# Designing a nanobody against an ApeI dehydratase-like protein

The target is an ApeI dehydratase-like domain-containing protein from Pseudomonadota.

Target sequence: MNPLLPEVLAVRRKCNESDELDEREASARVVLDLHVPPALAHFPGHFPGLPILPGVVQIDWAVRLARLHLPGCCAGAFSALEGIKFQALVLPDARLELALFWNAAKDRLEFSYANGQRKYSTGRLVFGAAA

Starting nanobody, numbered sequentially along the chain: QWQLVESGGGLVQAGGSLRLSCTASGFTISDYDFGWYRQTAGNEREWVAFITIDGITSYADSVKGRFTISRDNAKNTVYLQMNSLKPEDTAVYYCAAVDSEYEDLYRPNMYWGQGTPVTVSS

Folding the sequences together gives this model.
Amino acid sequence: MNPLLPEVLAVRRKCNESDELDEREASARVVLDLHVPPALAHFPGHFPGLPILPGVVQIDWAVRLARLHLPGCCAGAFSALEGIKFQALVLPDARLELALFWNAAKDRLEFSYANGQRKYSTGRLVFGAAA
Amino acid sequence: QWQLVESGGGLVQAGGSLRLSCTASGFTISDYDFGWYRQTAGNEREWVAFITIDGITSYADSVKGRFTISRDNAKNTVYLQMNSLKPEDTAVYYCAAVDSEYEDLYRPNMYWGQGTPVTVSS
Repeated sequence: MNPLLPEVLAVRRKCNESDELDEREASARVVLDLHVPPALAHFPGHFPGLPILPGVVQIDWAVRLARLHLPGCCAGAFSALEGIKFQALVLPDARLELALFWNAAKDRLEFSYANGQRKYSTGRLVFGAAA
Repeated sequence: QWQLVESGGGLVQAGGSLRLSCTASGFTISDYDFGWYRQTAGNEREWVAFITIDGITSYADSVKGRFTISRDNAKNTVYLQMNSLKPEDTAVYYCAAVDSEYEDLYRPNMYWGQGTPVTVSS
């Protein structure tokens, strides 16, 4: 078996909040607790034996998980990447917090991968009108 | 002008130990993640061990429990302690500094030393 996605350990939406005004923000935001399977870390060696999660895979996961967890997210065609920065290497067995925000007014998905204070990556995906 | 220089390699009997050093000059190691890699003739370099800026370590399955990577920022040096050596550990060992921050979608920049040979005889 060759997993293509992380294991989702938990899905967190502003669960500590009961304010009705936050319901739209909660439906536009989610934090996923992820585990990066070691079998995935042995992706065909695109690097000379360095077992890291490629940046394109981090972006792909963000889109796929956003479409599953954020209503109305990302319906249009992907158009561009903005502000992409990889700030730490994601290694096999990593535990990650993936924060996702769908900005419907601008048709863009914001993402960040982190673990506590350790920042792994951040960026935005811009979507256009549905084809 | 920066350099990475590995040392500590040599000939050792199976079951023995070696400690490799990777000393940086021209830059401070505190700003980089580091890996140890090894290479046999005709093959691609194989990852062995990795250590982050924060001291988090990871190892290839073939060396887990036998090898330990560490860093000493005061000496500007990264180490690989190799215990219970086996003939299949014979290789040229390289250290590499790895950018932890980058914008390329595929891989970070890596900066290599020249290597130190290790031979483990049976």

All structures and binding effects here are computed predictions, which only experiments could confirm.

## CDR3 and CDR1 beside the target's 84–89 loop

The first variant, E103T in CDR3, is predicted to be neutral, so the starting design remains the parent, the best design so far on which each variant is built. Glutamate and threonine alike only graze target Ile84 and Phe86, which may be why the exchange matters little. Elsewhere, binder Tyr37 gains a contact with target Leu50, while binder Asp54 loses its salt bridge to target Arg118.

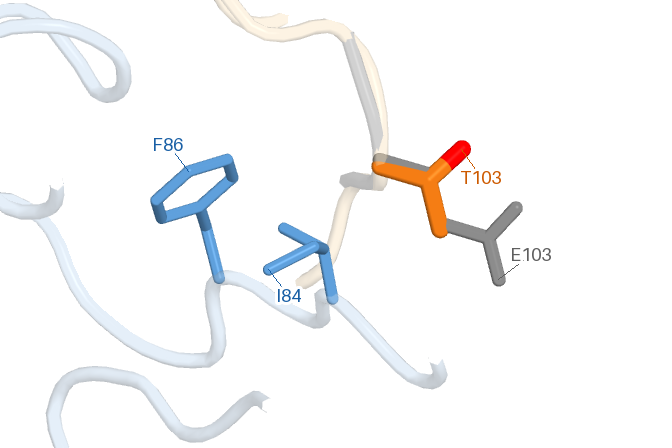
E103T beside target Ile84 and Phe86, with the old side chain in gray, the new one in orange and target residues in blue. In every panel, a dashed line is a polar contact in that particular model; the text goes by what most predictions agree on, which may be fewer bonds.

D33Q, in CDR1, scores below the parent. Binder Asp33 makes only a marginal contact with target Leu89, yet with a longer, uncharged glutamine here the complex cannot be modelled reliably. So light a contact does not explain the loss.

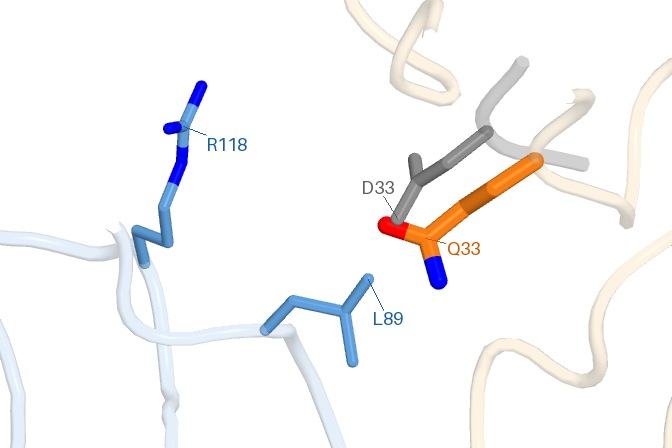
D33Q with target Leu89 and Arg118.

With S100Q in CDR3, computed binding goes down. Binder Ser100 shares a backbone hydrogen bond with target Ala88, whereas the variant's placement is uncertain. Glutamine has the same backbone groups, so the difficulty may be fitting a larger side chain where the chains run close together.

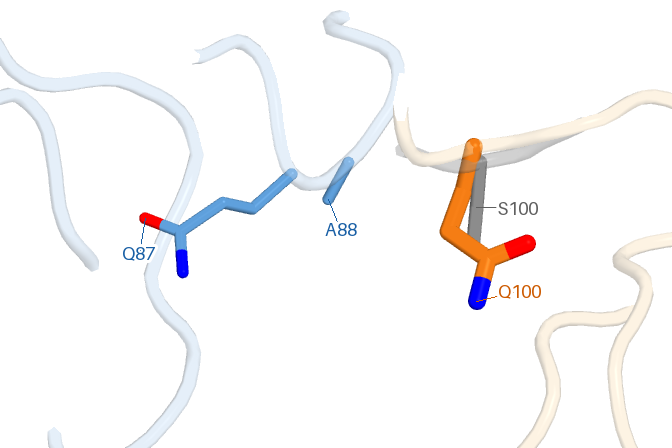
S100Q next to target Gln87 and Ala88.

Y102R, further along CDR3, is predicted to be deleterious. Binder Tyr102 forms a backbone hydrogen bond with target Phe86 and rests against both Phe86 and Leu89. The variant has no dependable binding geometry, but a flexible, charged arginine is plausibly a poor substitute for a ring among these nonpolar side chains.

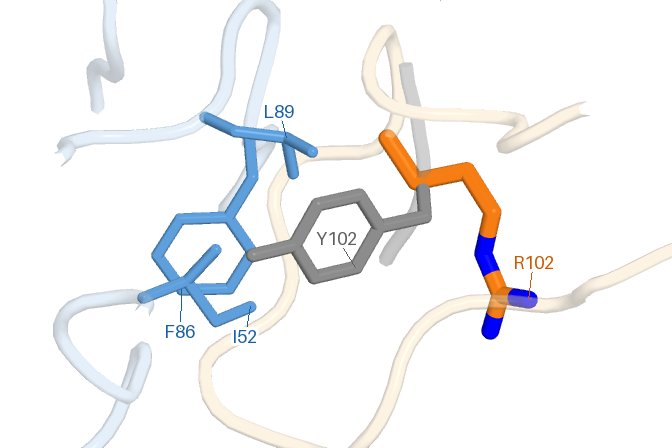
Y102R laid onto the parent's pose, with target Ile52, Phe86 and Leu89.

## CDR3 and the nonpolar surface around target Phe86

The CDR3 mutation L105Y lowers computed binding. Binder Leu105 nestles among target Val56, Leu81 and Phe86, and its backbone hydrogen-bonds to that of target Gly55 and Val56. The variant cannot be placed with confidence. Tyrosine may be too long and rigid for this site, and its hydroxyl would be costly to bury without a partner.

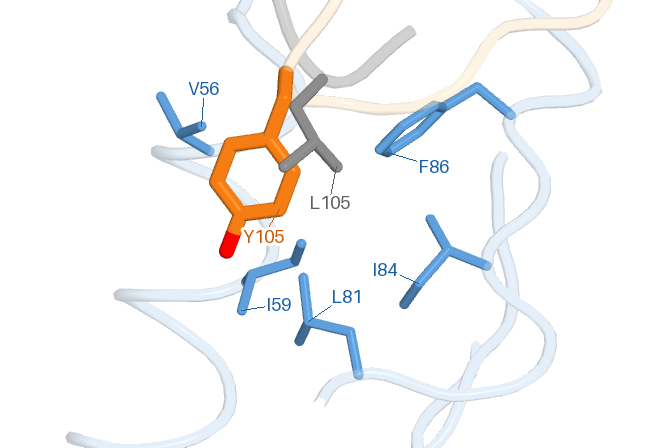
L105Y laid onto the parent's pose, among target Val56, Ile59, Leu81, Ile84 and Phe86.

Y102W+E103T scores above the parent, and both mutations are carried forward. Binder Trp102 keeps the backbone hydrogen bond to target Phe86 and the packing against Phe86 and Leu89, and now covers Gln87 and Ala88 as well. Binder Thr103 remains peripheral. Around them, binder Glu101 moves from target Gln87 to Lys85, binder Ser100 loses its hydrogen bond to target Ala88, and binder Pro108 leaves target Ile52.

Since E103T alone is neutral, the likely source of the gain is tryptophan's broader ring lying along the target loop, although the two mutations could cooperate.

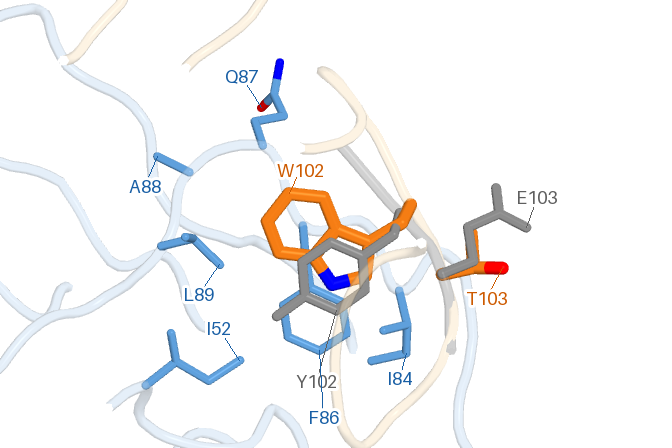
Y102W+E103T with target Ile52, Ile84 and the stretch from Phe86 to Leu89.

T103E+M110Q, both in CDR3, is predicted to be deleterious relative to this new parent. The restored Glu103 skims target Ile84 and Phe86 just as threonine does. Binder Met110 lies against target Leu50, whereas Gln110 meets target Phe47 instead, and binder Glu101 gains a hydrogen bond to target Gln87. Giving up a nonpolar methionine–leucine contact is a reasonable explanation, but M110Q is not tested alone.

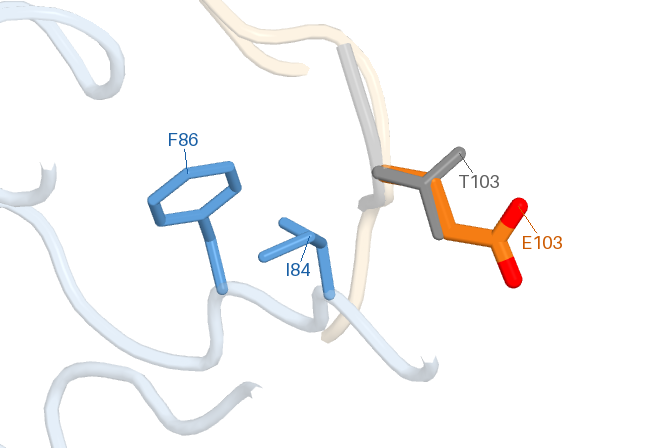
The T103E mutation beside target Ile84 and Phe86.

With W102L, computed binding goes down sharply. The parent's Trp102 spans target Phe86 through Leu89, and the leucine variant yields no trustworthy complex. Being hydrophobic is apparently not enough here: the position seems to need a broad, flat ring.

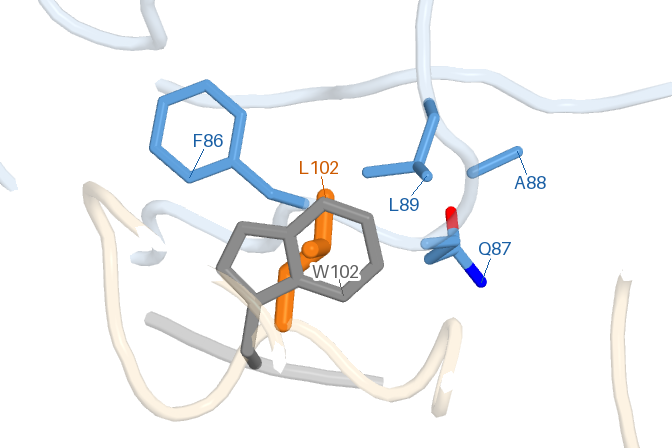
W102L against target Phe86, Gln87, Ala88 and Leu89.

## CDR2 near target Arg118

D54W scores below the parent. Binder Asp54 now only brushes target Arg118, while in the variant both Trp54 and binder Ile56 press against it. Aromatic rings often pair well with arginine, so the added contacts do not account for the result. Removing a negative charge near the arginine may cost more than the packing returns.

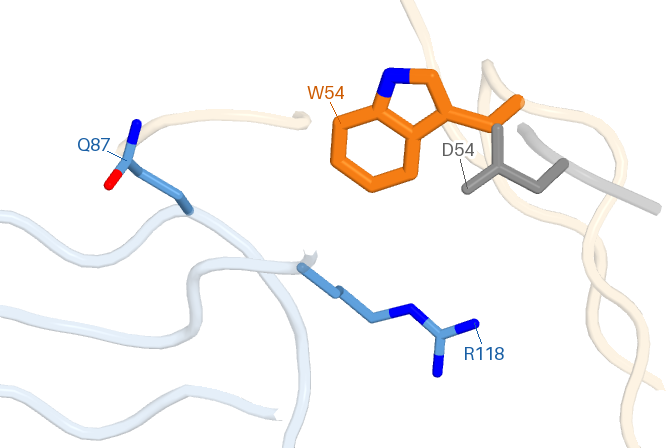
D54W with target Gln87 and Arg118.

## The CDR3 contact surface and neighboring CDR1

W102Y+T103D is predicted to be strongly deleterious. It replaces the binder tryptophan that covers target Phe86 through Leu89, along with the lightly engaged threonine next door, and leaves the binding geometry unresolved. Tyrosine supports a defined complex in the starting design, so the smaller ring may be only part of the problem. Aspartate could also disturb the loop, but the effects cannot be separated.

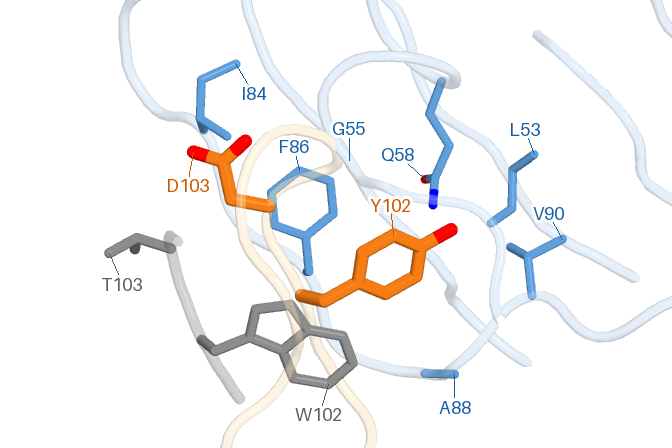
W102Y+T103D laid onto the parent's pose, with target residues including Gly55, Ile84, Phe86 and Ala88.

L105S+R107Y scores far below the parent. Binder Leu105 normally sits against target Val56, Leu81 and Phe86, and binder Arg107 leans on target Phe47; no reliable arrangement emerges for the variant. A small, polar serine would probably leave the leucine's site unfilled, though the loss of arginine may contribute too.

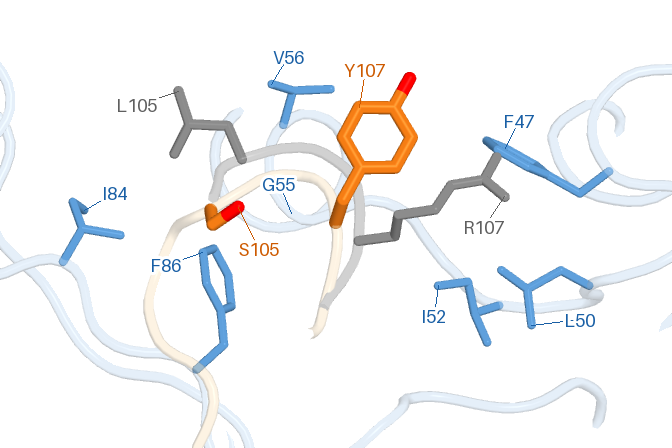
L105S+R107Y laid onto the parent's pose, with target residues including Phe47, Leu50, Val56 and Phe86.

For D33G+D104T, which pairs a CDR1 mutation with one in CDR3, computed binding goes down. In the current parent, binder Asp33 forms a salt bridge with target Arg118, whereas glycine makes no lasting contact. Binder position 104 stays at the fringe of target Phe86 with either side chain.

The nanobody also shifts on the target. Its Tyr37 hydrogen-bonds to the backbone of target Gly49, and its Thr52 reaches target Leu91. Binder Glu101 gives up its packing and salt bridge with target Lys85 for a contact with target Gln87, which binder Trp102 no longer covers. Losing the Asp33 charge pair is a plausible cause, though the second mutation and the movement cloud that reading.

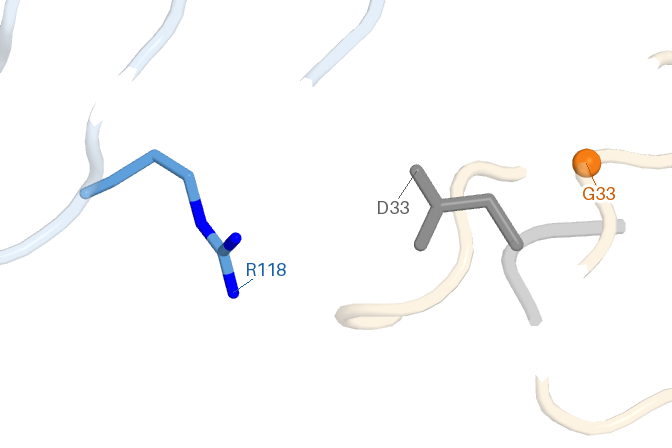
The D33G mutation with target Arg118.

L105F+Y106W is predicted to be deleterious. Binder Phe105 retains leucine's backbone hydrogen bonds and packing partners and adds target Ile84. At binder position 106, tyrosine's contact with target Val56 gives way to tryptophan's with target Phe47 and Pro54. The contacts show no clear defect. The bulkier pair may fit less comfortably, consistent with L105Y, but neither mutation can be singled out.

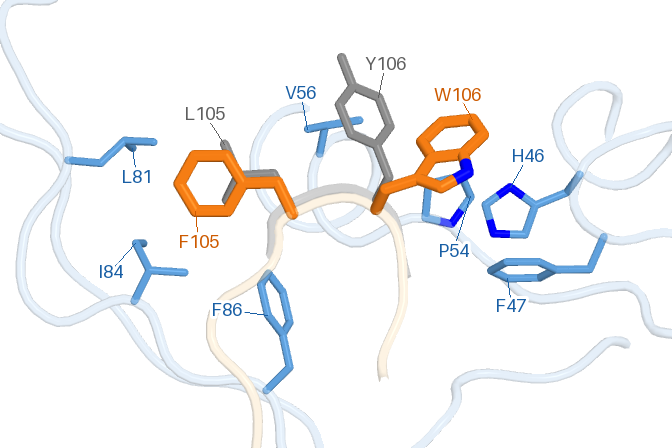
L105F+Y106W among target residues including Phe47, Pro54, Val56, Leu81, Ile84 and Phe86.

## CDR3 and CDR2 facing the target's 84–89 loop and Arg118

D99P, in CDR3, is predicted to be beneficial, and this variant becomes the parent. Binder Asp99 has no persistent contact with the target, and Pro99 only just reaches target Gln87, so direct contact explains little. Proline restricts the backbone and may help hold CDR3 in its binding shape; removing the charge could also matter.

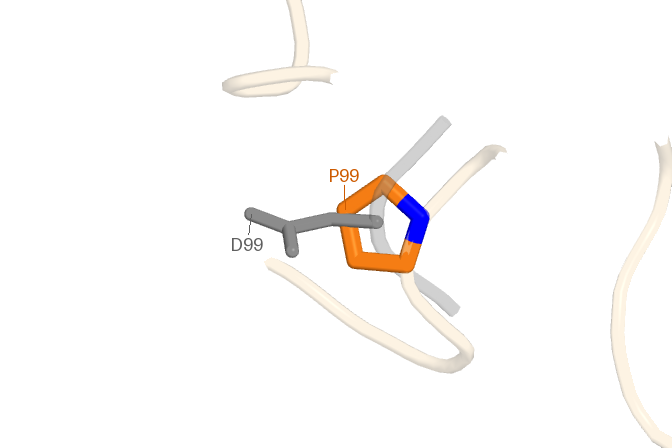
D99P, with no target residue near enough to be drawn.

With I53R in CDR2, computed binding goes up, and the mutation is kept in the parent. Binder Ile53 has only a glancing contact with target Arg118, and Arg53 brings a second positive charge close to it. That would ordinarily repel, so it does not explain the gain. Binder Thr52 newly settles against Arg118, suggesting that a local adjustment of CDR2 may be responsible.

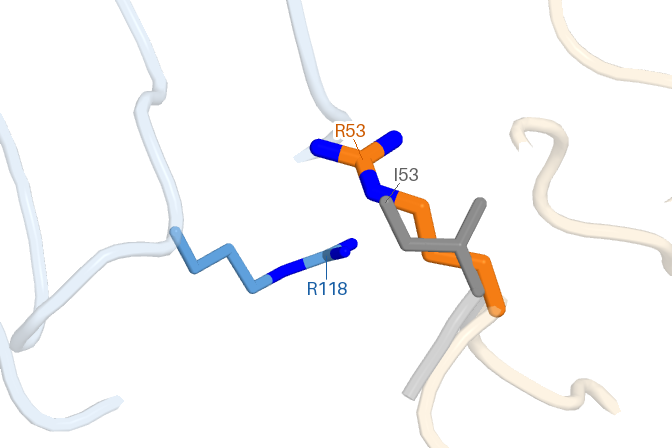
I53R beside target Arg118.

W102M scores far below this parent. Binder Trp102 lies along target Phe86 through Leu89, and with methionine in its place the nanobody has no well-defined position on the target. As with leucine, a nonpolar chain seems unable to replace the aromatic surface.

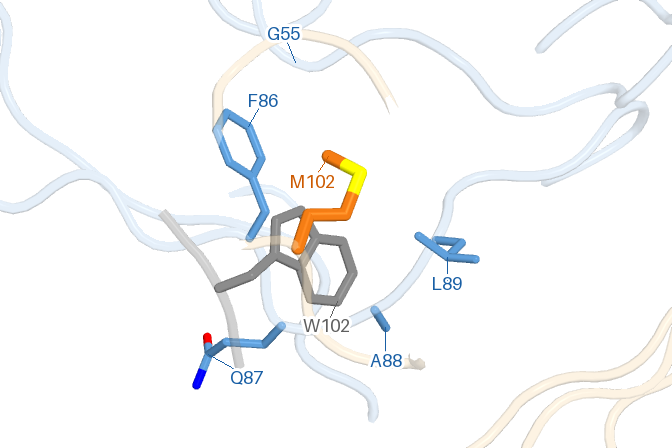
W102M with target Gly55 and the stretch from Phe86 to Leu89.

## The whole interface

The best design carries I53R+D99P+Y102W+E103T. Its predicted binding is far above that of the starting nanobody, and its interface is modelled with confidence.

Final sequence: QWQLVESGGGLVQAGGSLRLSCTASGFTISDYDFGWYRQTAGNEREWVAFITRDGITSYADSVKGRFTISRDNAKNTVYLQMNSLKPEDTAVYYCAAVPSEWTDLYRPNMYWGQGTPVTVSS

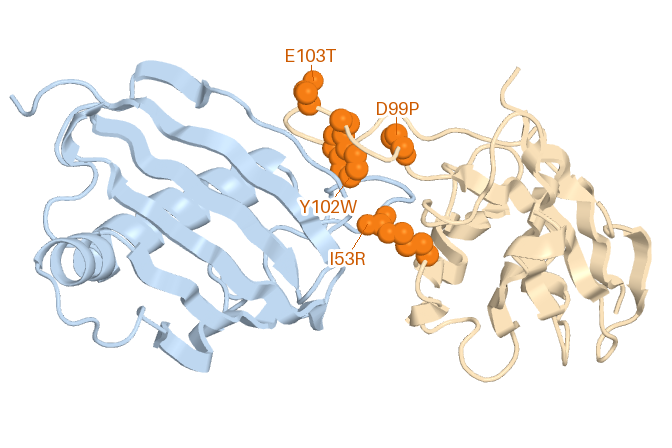
The final complex, with the target in pale blue, the binder in pale orange and side chains that differ from the start as orange spheres.

The predictions favor a binder whose CDR3 combines backbone hydrogen bonds with well-fitted nonpolar side chains. Position 102 does best with a large aromatic residue, tryptophan, which bonds to the backbone of target Phe86 and covers the loop through Leu89. Position 105 favors leucine, which bonds to the backbone of target Gly55 and Val56 and fits among Val56, Leu81 and Phe86.

Around this core, binder Tyr106 and Arg107 cover target Phe47, while binder Phe50, Val98 and Pro108 gather around target Leu89. The binder's framework residues Tyr37, Glu44, Arg45 and Trp47 meet the target loop from Pro48 to Pro51, though no variant tests them. Among the binder's supporting positions, the predictions favor aspartate at 33, paired with target Arg118, and a small serine at 100. They also favor proline at 99 and arginine at 53, for reasons that are less clear.

The changes they disfavor are nonaromatic residues at 102, removal of the aspartate at 33, glutamine at 100 and tryptophan at 54. Every variant with an aromatic or small polar residue at 105 also loses computed binding, as does the one with glutamine at 110, although most of these carry a second mutation. Added bulk is best avoided as a general strategy: on this target, it is predicted to help only along the stretch from Phe86 to Leu89.